Nanobody variants against a BrnT family toxin from Fuerstiella: a design review

The most distinctive residue of this site is a phenylalanine on a strand of the target, with hydrophobic neighbors beside it and several acidic side chains close by. The target is a BrnT family toxin from Fuerstiella; toxins of this family are ribonucleases normally held in check by a partner antitoxin, BrnA. The binder is a nanobody, which meets its target mainly through three loops, CDR1, CDR2 and CDR3. Every judgment about binding below is inferred from predicted structures, and nothing has been measured.

Target sequence: MSWDSIIWDFEAGGNVDKVHEHGLTQDDVENALIDPVSHGISRSSGRDIIWGFALDGRLIAVPYDEIDEFTVKPVTAWYDED

Starting binder sequence: EVQLVESGGGLVQTGGSLRLSCTASGSISSFYVMGWYRQVPGTQYELVAGISSSGRIKYEDSVKGRFTISRDNAKNTLYLQMNSLKPEDTGMYYCAGRDKERFRKSWGQGTQVTVSS

A model of the two together, with the target as the first chain:
């Protein structure tokens, strides 16, 4: 997967807040999106999910919306080391 | 299996500098992320600095401004330049990374850094 742009929403309750709630930074999430290890689809919502590594080498999951063929918007992210 | 070998540790006085090297048996571009970790005996490993294949970098707060992680893909080597060393930096330093081919975390055997007052 290759994206030109990643959308971050800095308003209260936006995706920046959501990833920070899980102890992750925007750089962690962007690293996973740029160089993912796997991709899936949420069975409950149908949303795309990627798995990749945060900068501390731990596996994270990142559900996202594809805004266009070059742009994604992460919804949230969390550590998923199973 | 990619092997990682650290070097450059030693004894140094407070305020001194050391440069750690980590040479890989394969291409370091085959890692999603690589990093330096340290451990004082009886404690958990802590990340000192991490670098991704795209060049994104993270530092532990206590080393920001003093340590610099870098890599040389042509030499298959990861570096940690450690300046303004403090006794609190004493520990065993490990190179580690997540290999794209094996998915497992690879660890070196470590190099000792001892900072005297």
């Amino acid at each position: 997967m290759s994206w030109d742009s990643i959308i971050w929403d800095f308003e209260a309750g936006g995706n920046v807040d959501k990833v920070h709630e899980h102890g992750l930074t925007q750089d962690d999430v962007e690293n996973a999106l740029i160089d993912p290890v796997s991709h899936g689809i949420s069975r409950s919502s149908g949303r795309d999910i990627i798995w990749g590594f945060a900068l501390d080498g731990r596996l994270i999951a990142v559900p996202y919306d594809e805004i266009d063929e070059f742009t994604v918007k992460p919804v949230t992210a969390w550590y998923d080391e199973d | 299996e990619v092997q990682l070998v650290e070097s450059g540790g030693g004894l140094v006085q407070t305020g001194g500098s050391l440069r750690l090297s980590c040479t890989a048996s394969g291409s370091i571009s085959s890692f999603y992320v690589m990093g330096w970790y340290r451990q004082v005996p009886g404690t958990q490993y802590e990340l000192v600095a991490g670098i991704s294949s795209s060049g994104r970098i993270k530092y532990e707060d206590s080393v920001k401004g003093r340590f610099t992680i870098s890599r040389d893909n042509a030499k298959n080597t990861l570096y940690l330049q450690m300046n303004s060393l403090k006794p609190e930096d004493t520990g065993m330093y490990y190179c580690a990374g997540r290999d794209k081919e094996r998915f497992r975390k690879s660890w070196g055997q470590g190099t000792q850094v001892t900072v005297s007052s």

Numbering runs sequentially along each chain. The phenylalanine is Phe53; Val37, Leu55 and Gly57 are near it, and the acidic side chains include Asp27, Asp28, Glu30 and Asp35. The model does not settle on a reliable placement for the starting binder, so its contacts are unknown. It serves as the first running best.

The first variant carries Ser53 to Met in CDR2 and Phe103 to Tyr in CDR3. Together these substitutions are predicted to destabilize the complex with the target, and the starting binder remains the running best. Neither binder has a trustworthy placement, so no contact explains the drop. Methionine is larger and greasier than serine, while tyrosine adds a polar hydroxyl to the ring, but which change matters cannot be told.

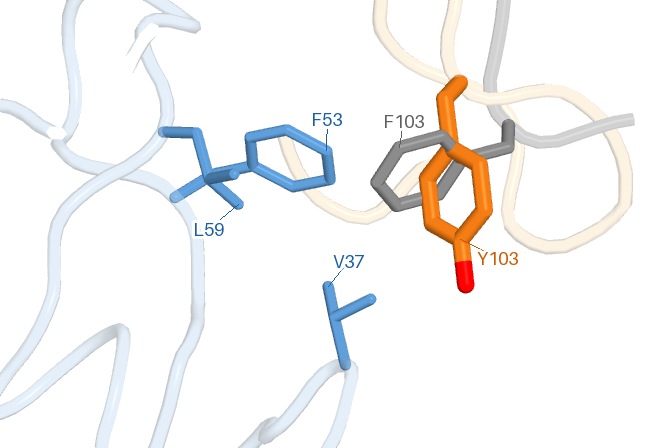
Close-up of Phe103 to Tyr with target residues Val37, Phe53 and Leu59; the old side chain is gray, the new one orange and the target's residues blue. Each close-up shows one of several predicted models, with close polar atoms joined by dashes; the text follows the consensus of the predictions, so the two can differ.

The second variant pairs Gly50 to Ser in CDR2 with Phe103 to Leu in CDR3. Its affinity probably sinks below the running best, so neither substitution is kept. Again there is no dependable placement before or after. Leucine stays hydrophobic but loses the aromatic ring, and serine puts a small polar side chain where glycine has none; the contacts cannot say whether either is at fault.

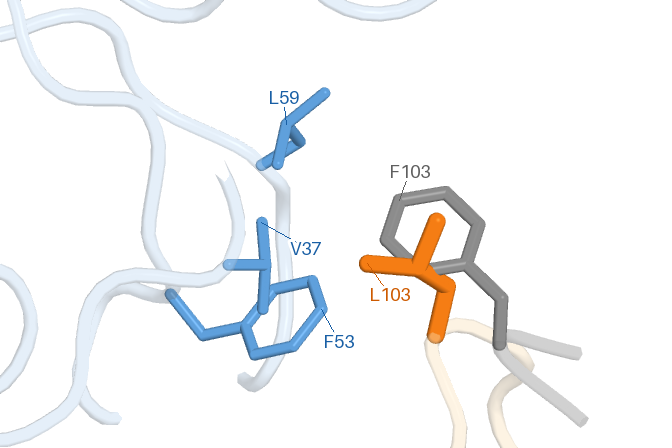
Close-up of Phe103 to Leu, with target residues Val37, Phe53 and Leu59 drawn.

Two CDR2 positions change in the next variant: Gly50 to Asn and Arg56 to Phe. Predicted binding strength for it seems lower than for the running best, which stays the starting binder. The placement is still uncertain. One possible reason is that phenylalanine gives up arginine's positive charge on a binder facing an acidic target surface, though Asn50 changes at the same time.

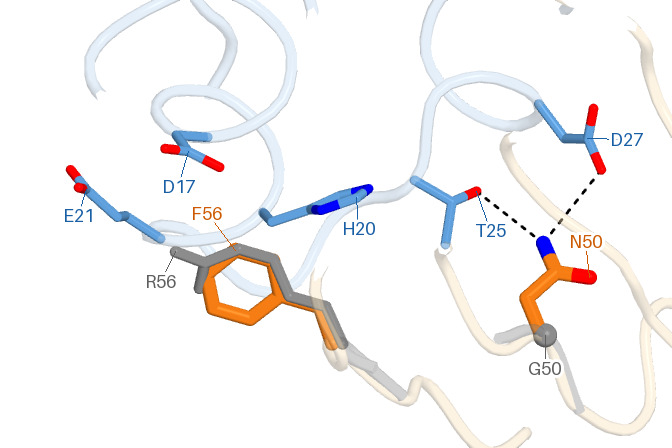
Close-up of Arg56 to Phe and Gly50 to Asn, the old binder laid onto the new pose, with target residues Asp17, His20, Glu21, Thr25 and Asp27 drawn.

CDR2 changes again with Ser54 to Phe and Arg56 to Lys. Binding of this binder to the target, given both substitutions, is predicted to rise, and the pair is carried forward as the new running best. The model now places the binder with confidence. Phe54 rests against the target's Ile34 and Asp35, while Lys56 lies along Asp27, Glu30, Asn31 and Leu55 and forms salt bridges with Asp27 and Glu30. A hydrophobic ring beside Ile34 and a cation among acids are both plausible gains, but the two arrive together and cannot be credited separately.

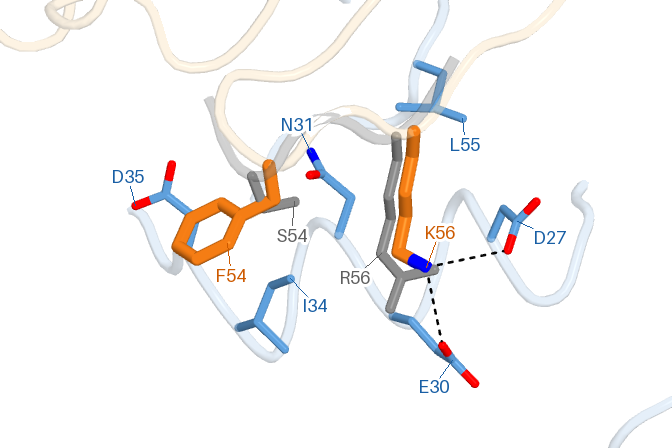
Close-up of Arg56 to Lys and Ser54 to Phe, with target residues Asp27, Glu30, Asn31, Ile34, Asp35 and Leu55 drawn.

The next variant takes Phe54 to Arg in CDR2 and Arg98 to Phe in CDR3. Per the model, binding after this pair, relative to the running best, moves sharply downward, and the substitutions are dropped. In the running best, Arg98 lies against Phe53, hydrogen-bonds through its side chain to the backbone of Gly57 and pairs with Glu81. The variant has no reliable placement. Losing the cation at 98 and the ring at 54 may both hurt.

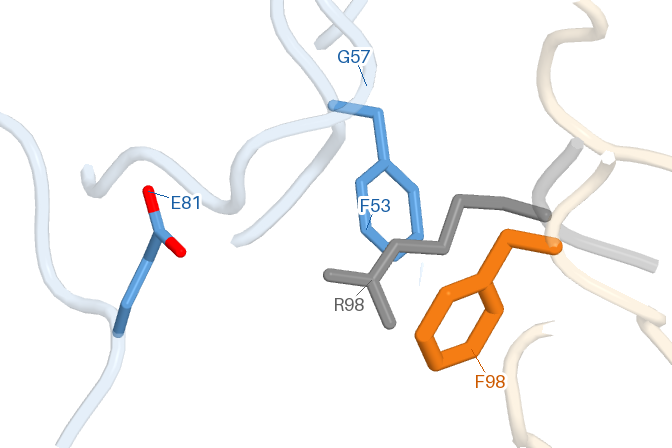
Close-up of Arg98 to Phe, with target residues Phe53, Gly57 and Glu81 drawn.

Two CDR3 substitutions follow, Lys100 to Arg and Phe103 to Leu. The affinity they confer is predicted to exceed that of the running best, and both are carried forward. Lys100 forms a salt bridge with the target's Asp35, and Arg100 keeps it. Residue 103 has no steady contact before or after. The contacts therefore do not explain the gain, though they do show that the charge pairing survives.

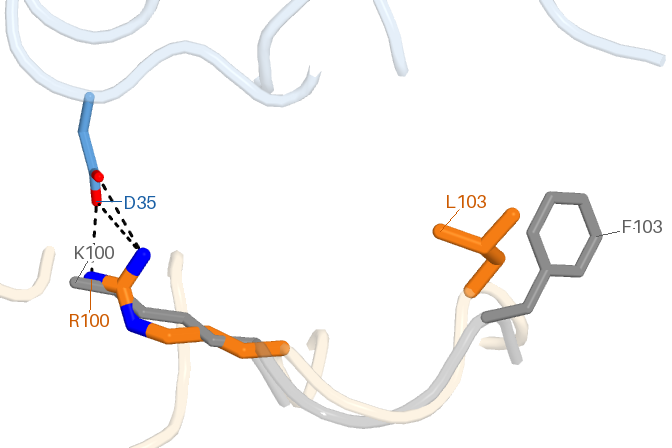
Close-up of Phe103 to Leu and Lys100 to Arg, with target residue Asp35 drawn.

Tyr32 to Arg in CDR1 comes with Ser52 to Lys in CDR2. The pair is predicted to destabilize the complex with the target severely, and the running best stands. There, Tyr32 covers Asp35, Val37 and Phe53, and Ser52 hydrogen-bonds to Asn31. With both replaced, the binder is no longer placed reliably. Arginine lacks the aromatic ring that suits Phe53, a likely part of the loss, although Lys52 may contribute too.

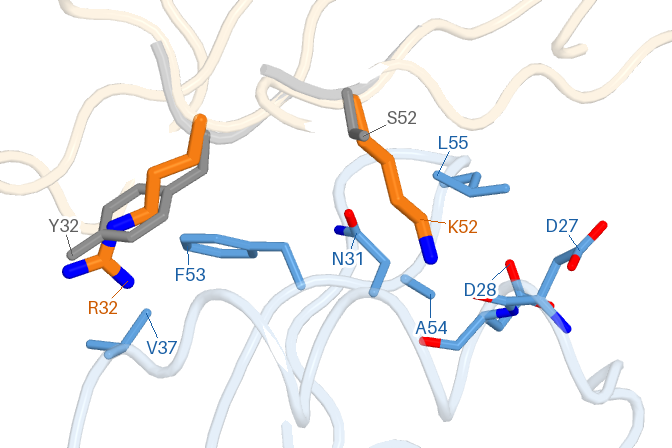
Close-up of Tyr32 to Arg and Ser52 to Lys, the variant laid onto the earlier design's pose, with target residues including Asn31, Val37 and Phe53 drawn.

The next variant holds two CDR2 substitutions, Ser52 to Leu and Lys56 to Phe. Its affinity probably sinks far below the running best, which is unchanged. Ser52 had its hydrogen bond to Asn31, and Lys56 its salt bridges with Asp27 and Glu30; the variant has no dependable placement. Neither leucine nor phenylalanine can replace those polar and charged interactions, which may be why the pair fares so badly.

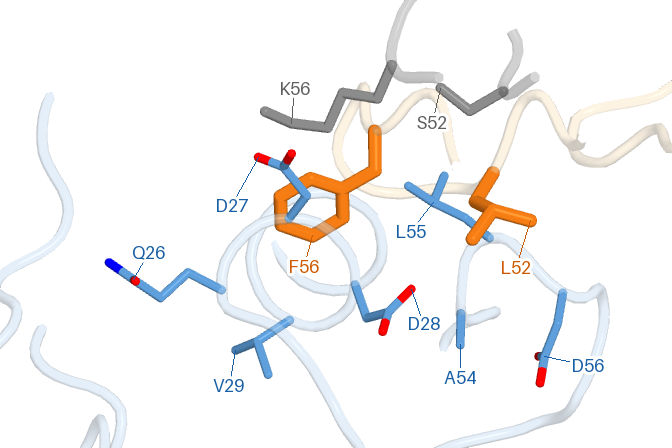
Close-up of Lys56 to Phe and Ser52 to Leu, the variant laid onto the earlier design's pose, with target residues including Asp27, Asp28 and Leu55 drawn.

In CDR3, Arg98 to Tyr is combined with Lys105 to Leu. Predicted binding strength for this variant seems much lower than for the running best, and neither substitution is kept. Arg98 had touched Phe53 and Gly57, bonded to the Gly57 backbone and paired with Glu81, while Lys105 lay against Gly57. The variant's placement is unreliable. Two positive charges disappear at once, a plausible cost that cannot be divided between them.

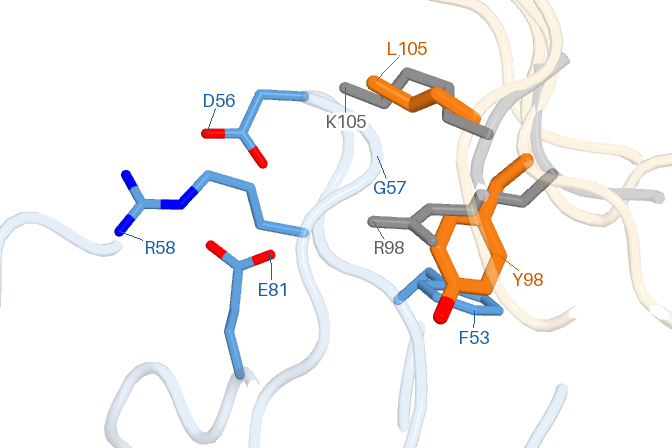
Close-up of Arg98 to Tyr and Lys105 to Leu, the variant laid onto the earlier design's pose, with target residues Phe53, Asp56, Gly57, Arg58 and Glu81 drawn.

Position 54 in CDR2 and position 98 in CDR3 are paired once more, as Phe54 to Asn and Arg98 to Phe. Binding of this binder to the target, given both, is predicted to drop, and the running best holds. This time the complex is still placed with confidence. Asn54 keeps Ile34 but loses Asp35; Phe98 keeps Phe53 but loses Gly57 and the salt bridge with Glu81. Val33 in CDR1 shifts from Phe53 to Leu55 and Gly57. The thinner set of polar contacts at 98 is one likely reason.

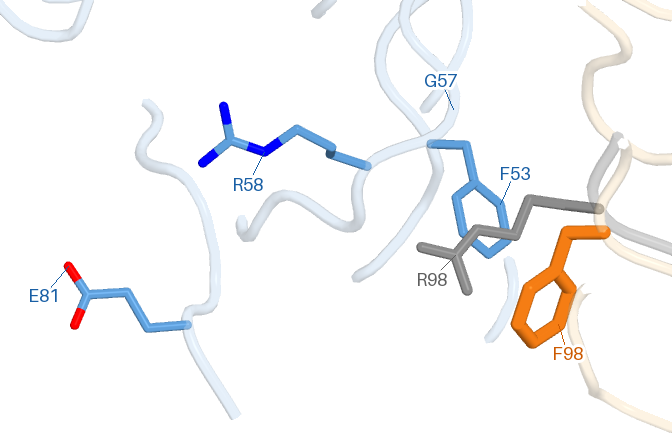
Close-up of Arg98 to Phe, with target residues Phe53, Gly57, Arg58 and Glu81 drawn.

At the far end of CDR2, Ile57 to Thr joins Lys58 to Leu. Per the model, binding after this pair, relative to the running best, moves sharply downward, so both are discarded. Ile57 makes only slight contact with Leu55, whereas Lys58 forms a salt bridge with Asp28 and also lies against Leu55. The variant loses its reliable placement. Leucine cannot pair with Asp28, which probably matters, though Thr57 is not excluded.

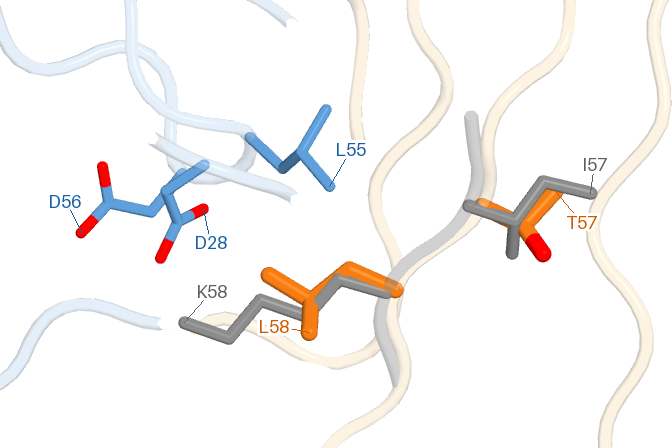
Close-up of Lys58 to Leu and Ile57 to Thr, the variant laid onto the earlier design's pose, with target residues Asp28, Leu55 and Asp56 drawn.

Gly50 to Ala in CDR2 is tried with Arg98 to Ser in CDR3. The affinity conferred by the pair is predicted to trail that of the running best by a wide margin, and neither is kept. Gly50 has only a glancing contact with Leu55, while Arg98 holds its contacts with Phe53, Gly57 and Glu81. The variant has no trustworthy placement. Serine is too short and uncharged to stand in for arginine, a reasonable but unisolated explanation.

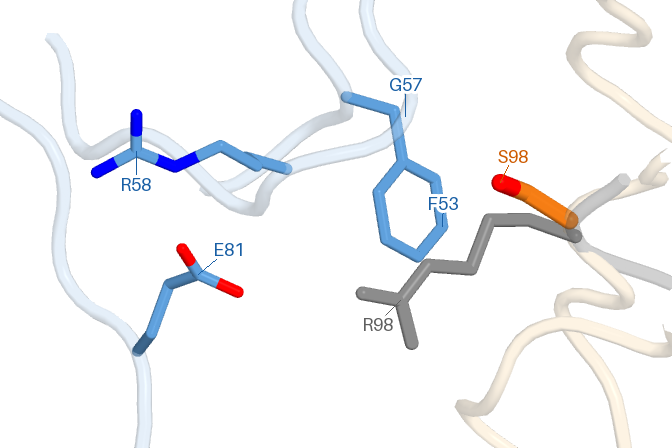
Close-up of Arg98 to Ser, the variant laid onto the earlier design's pose, with target residues Phe53, Gly57, Arg58 and Glu81 drawn.

Two tyrosines enter CDR2 through Phe54 to Tyr and Lys56 to Tyr. Together they are predicted to destabilize the complex with the target severely, and the running best is unchanged. Phe54 had sat against Ile34 and Asp35, and Lys56 had paired with Asp27 and Glu30; afterward no reliable placement remains. Tyr54 keeps the ring, so the lost charge at 56 is the more obvious suspect, but the pair does not prove it.

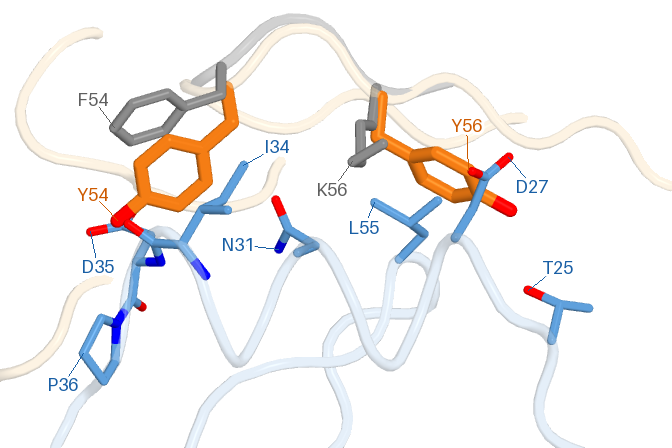
Close-up of Lys56 to Tyr and Phe54 to Tyr, the variant laid onto the earlier design's pose, with target residues including Asp27, Ile34 and Asp35 drawn.

Tyr32 to Val in CDR1 is joined by Arg100 to Asn in CDR3. The variant's affinity probably sinks far below the running best, which stays in place. Tyr32 had covered Asp35, Val37 and Phe53, and Arg100 had its salt bridge with Asp35. The new binder is not placed reliably. Valine offers less surface and no ring, and asparagine carries no charge, so both losses are plausible contributors.

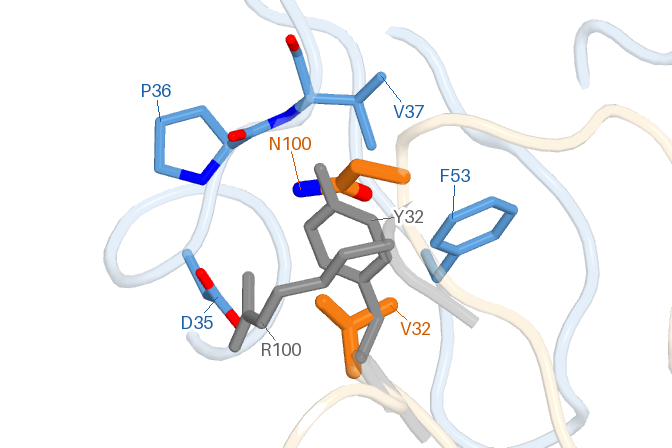
Close-up of Tyr32 to Val and Arg100 to Asn, the variant laid onto the earlier design's pose, with target residues Asp35, Pro36, Val37 and Phe53 drawn.

Tyr32 to Val returns, now with Lys56 to Ser in CDR2. Predicted binding strength for this variant seems much lower than for the running best, and neither substitution is carried forward. The contacts at stake are those of Tyr32 with Asp35, Val37 and Phe53, and the Lys56 salt bridges with Asp27 and Glu30. No dependable placement survives. Losing a ring and a charge together may account for it.

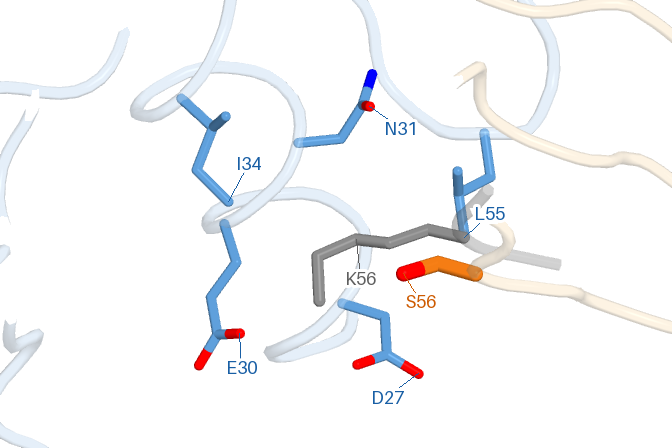
Close-up of Lys56 to Ser, with target residues Asp27, Glu30, Asn31, Ile34 and Leu55 drawn.

The next variant has Val33 to Leu in CDR1 and Arg100 to Ile in CDR3. Binding of this binder to the target, given both, is predicted to drop steeply, leaving the running best as it was. Val33 had touched Phe53, and Arg100 had paired with Asp35; the variant has no reliable placement. Leucine is merely a larger hydrophobic residue, whereas isoleucine removes a charge, so position 100 is the likelier source.

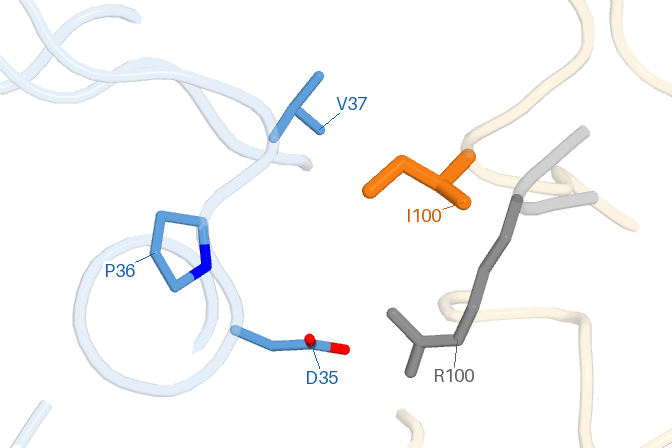
Close-up of Arg100 to Ile, the variant laid onto the earlier design's pose, with target residues Asp35, Pro36 and Val37 drawn.

Ile51 to Leu in CDR2 is combined with Arg102 to Thr in CDR3. Per the model, binding after this pair, relative to the running best, moves upward, and both substitutions are carried forward. Neither residue has a steady target contact before or after. Elsewhere, Val33 trades Phe53 for Leu55, and Arg98 loses its contact with Gly57's surface and its salt bridge with Glu81. The contacts do not explain the improvement.

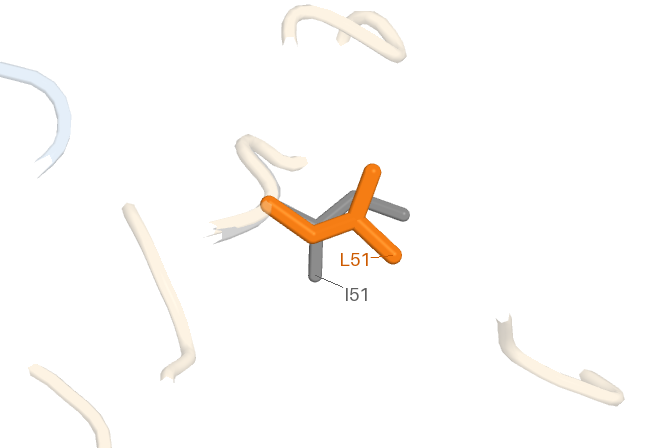
Close-up of Ile51 to Leu, with no target residue close enough to be drawn.

Tyr32 to Pro in CDR1 is tested with Arg98 to Phe in CDR3. The affinity conferred by the pair is predicted to trail that of the running best by a wide margin, and both are set aside. Tyr32 had covered Asp35, Val37 and Phe53; Arg98 had touched Phe53 and bonded to the Gly57 backbone. The variant is not placed reliably. Proline has no aromatic ring, which may explain part of the loss.

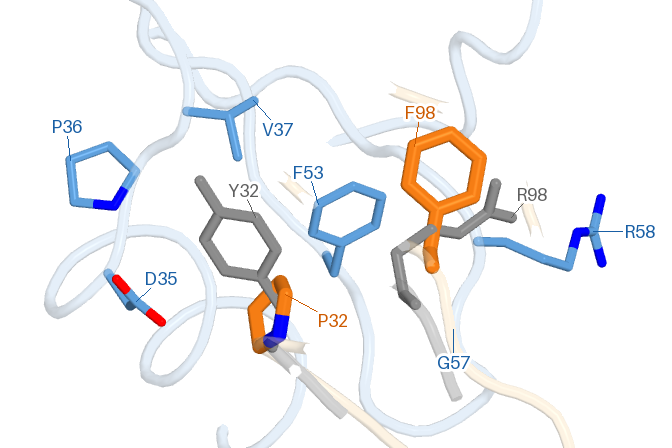
Close-up of Tyr32 to Pro and Arg98 to Phe, with target residues Asp35, Pro36, Val37, Phe53, Gly57 and Arg58 drawn.

The overall best is therefore the binder carrying Ser54 to Phe, Arg56 to Lys, Lys100 to Arg, Phe103 to Leu, Ile51 to Leu and Arg102 to Thr. It is predicted to bind far better than the starting design, with a confidently modelled interface.

Final binder sequence: EVQLVESGGGLVQTGGSLRLSCTASGSISSFYVMGWYRQVPGTQYELVAGLSSFGKIKYEDSVKGRFTISRDNAKNTLYLQMNSLKPEDTGMYYCAGRDRETLRKSWGQGTQVTVSS

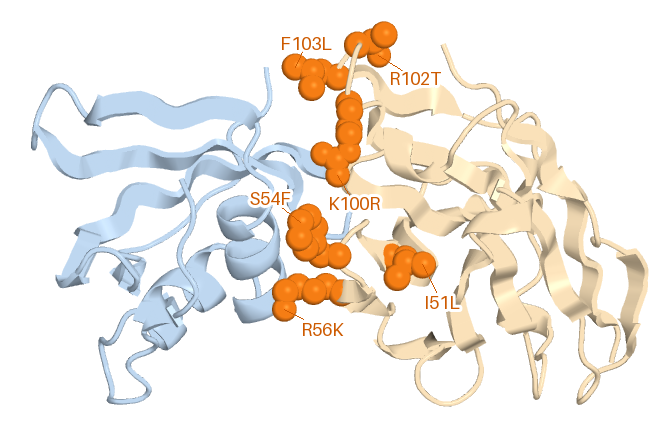
The whole final complex, target in pale blue and binder in pale orange, with the side chains that differ from the start shown as orange spheres.

What this target wants, as far as the predictions go, is a binder that pairs positive charges with its acids and sets hydrophobic surface against Phe53 and its neighbors. In CDR2, the predictions favor lysine at 56, facing Asp27 and Glu30, and lysine at 58, facing Asp28; uncharged replacements at either position accompany losses. Phenylalanine at 54 suits Ile34 and Asp35, and arginine, asparagine and tyrosine there all belong to losing pairs. Small serines at 52 and 53 hydrogen-bond to Asn31 and Asp35, and glycine at 50 is best left alone.

In CDR1, tyrosine at 32 is favored against Val37 and Phe53: arginine, valine and proline all fare much worse, though never alone. Valine at 33 adds a smaller hydrophobic contact. In CDR3, arginine at 98 is favored over phenylalanine, tyrosine and serine. Its contacts with Phe53 and the Gly57 backbone persist in the final model, while its salt bridge with Glu81 seems dispensable. Position 100 wants a positive charge for Asp35, and either lysine or arginine forms that pair. Lysine at 105 reaches Gly57 and the Asp56 backbone.

Some lessons stay open. Leucine at 103 appears in both a losing and a winning pair, so its value seems to depend on its surroundings, although it touches Val37 and Phe53 in the final model. The gain from changing 51 and 102 has no visible cause at the interface. Because every variant changes two positions, single substitutions at 32, 56, 98 and 100 would be the most useful next test. Until then, the predictions favor keeping the charges and the aromatic rings where they are, and avoiding neutral side chains opposite the acids.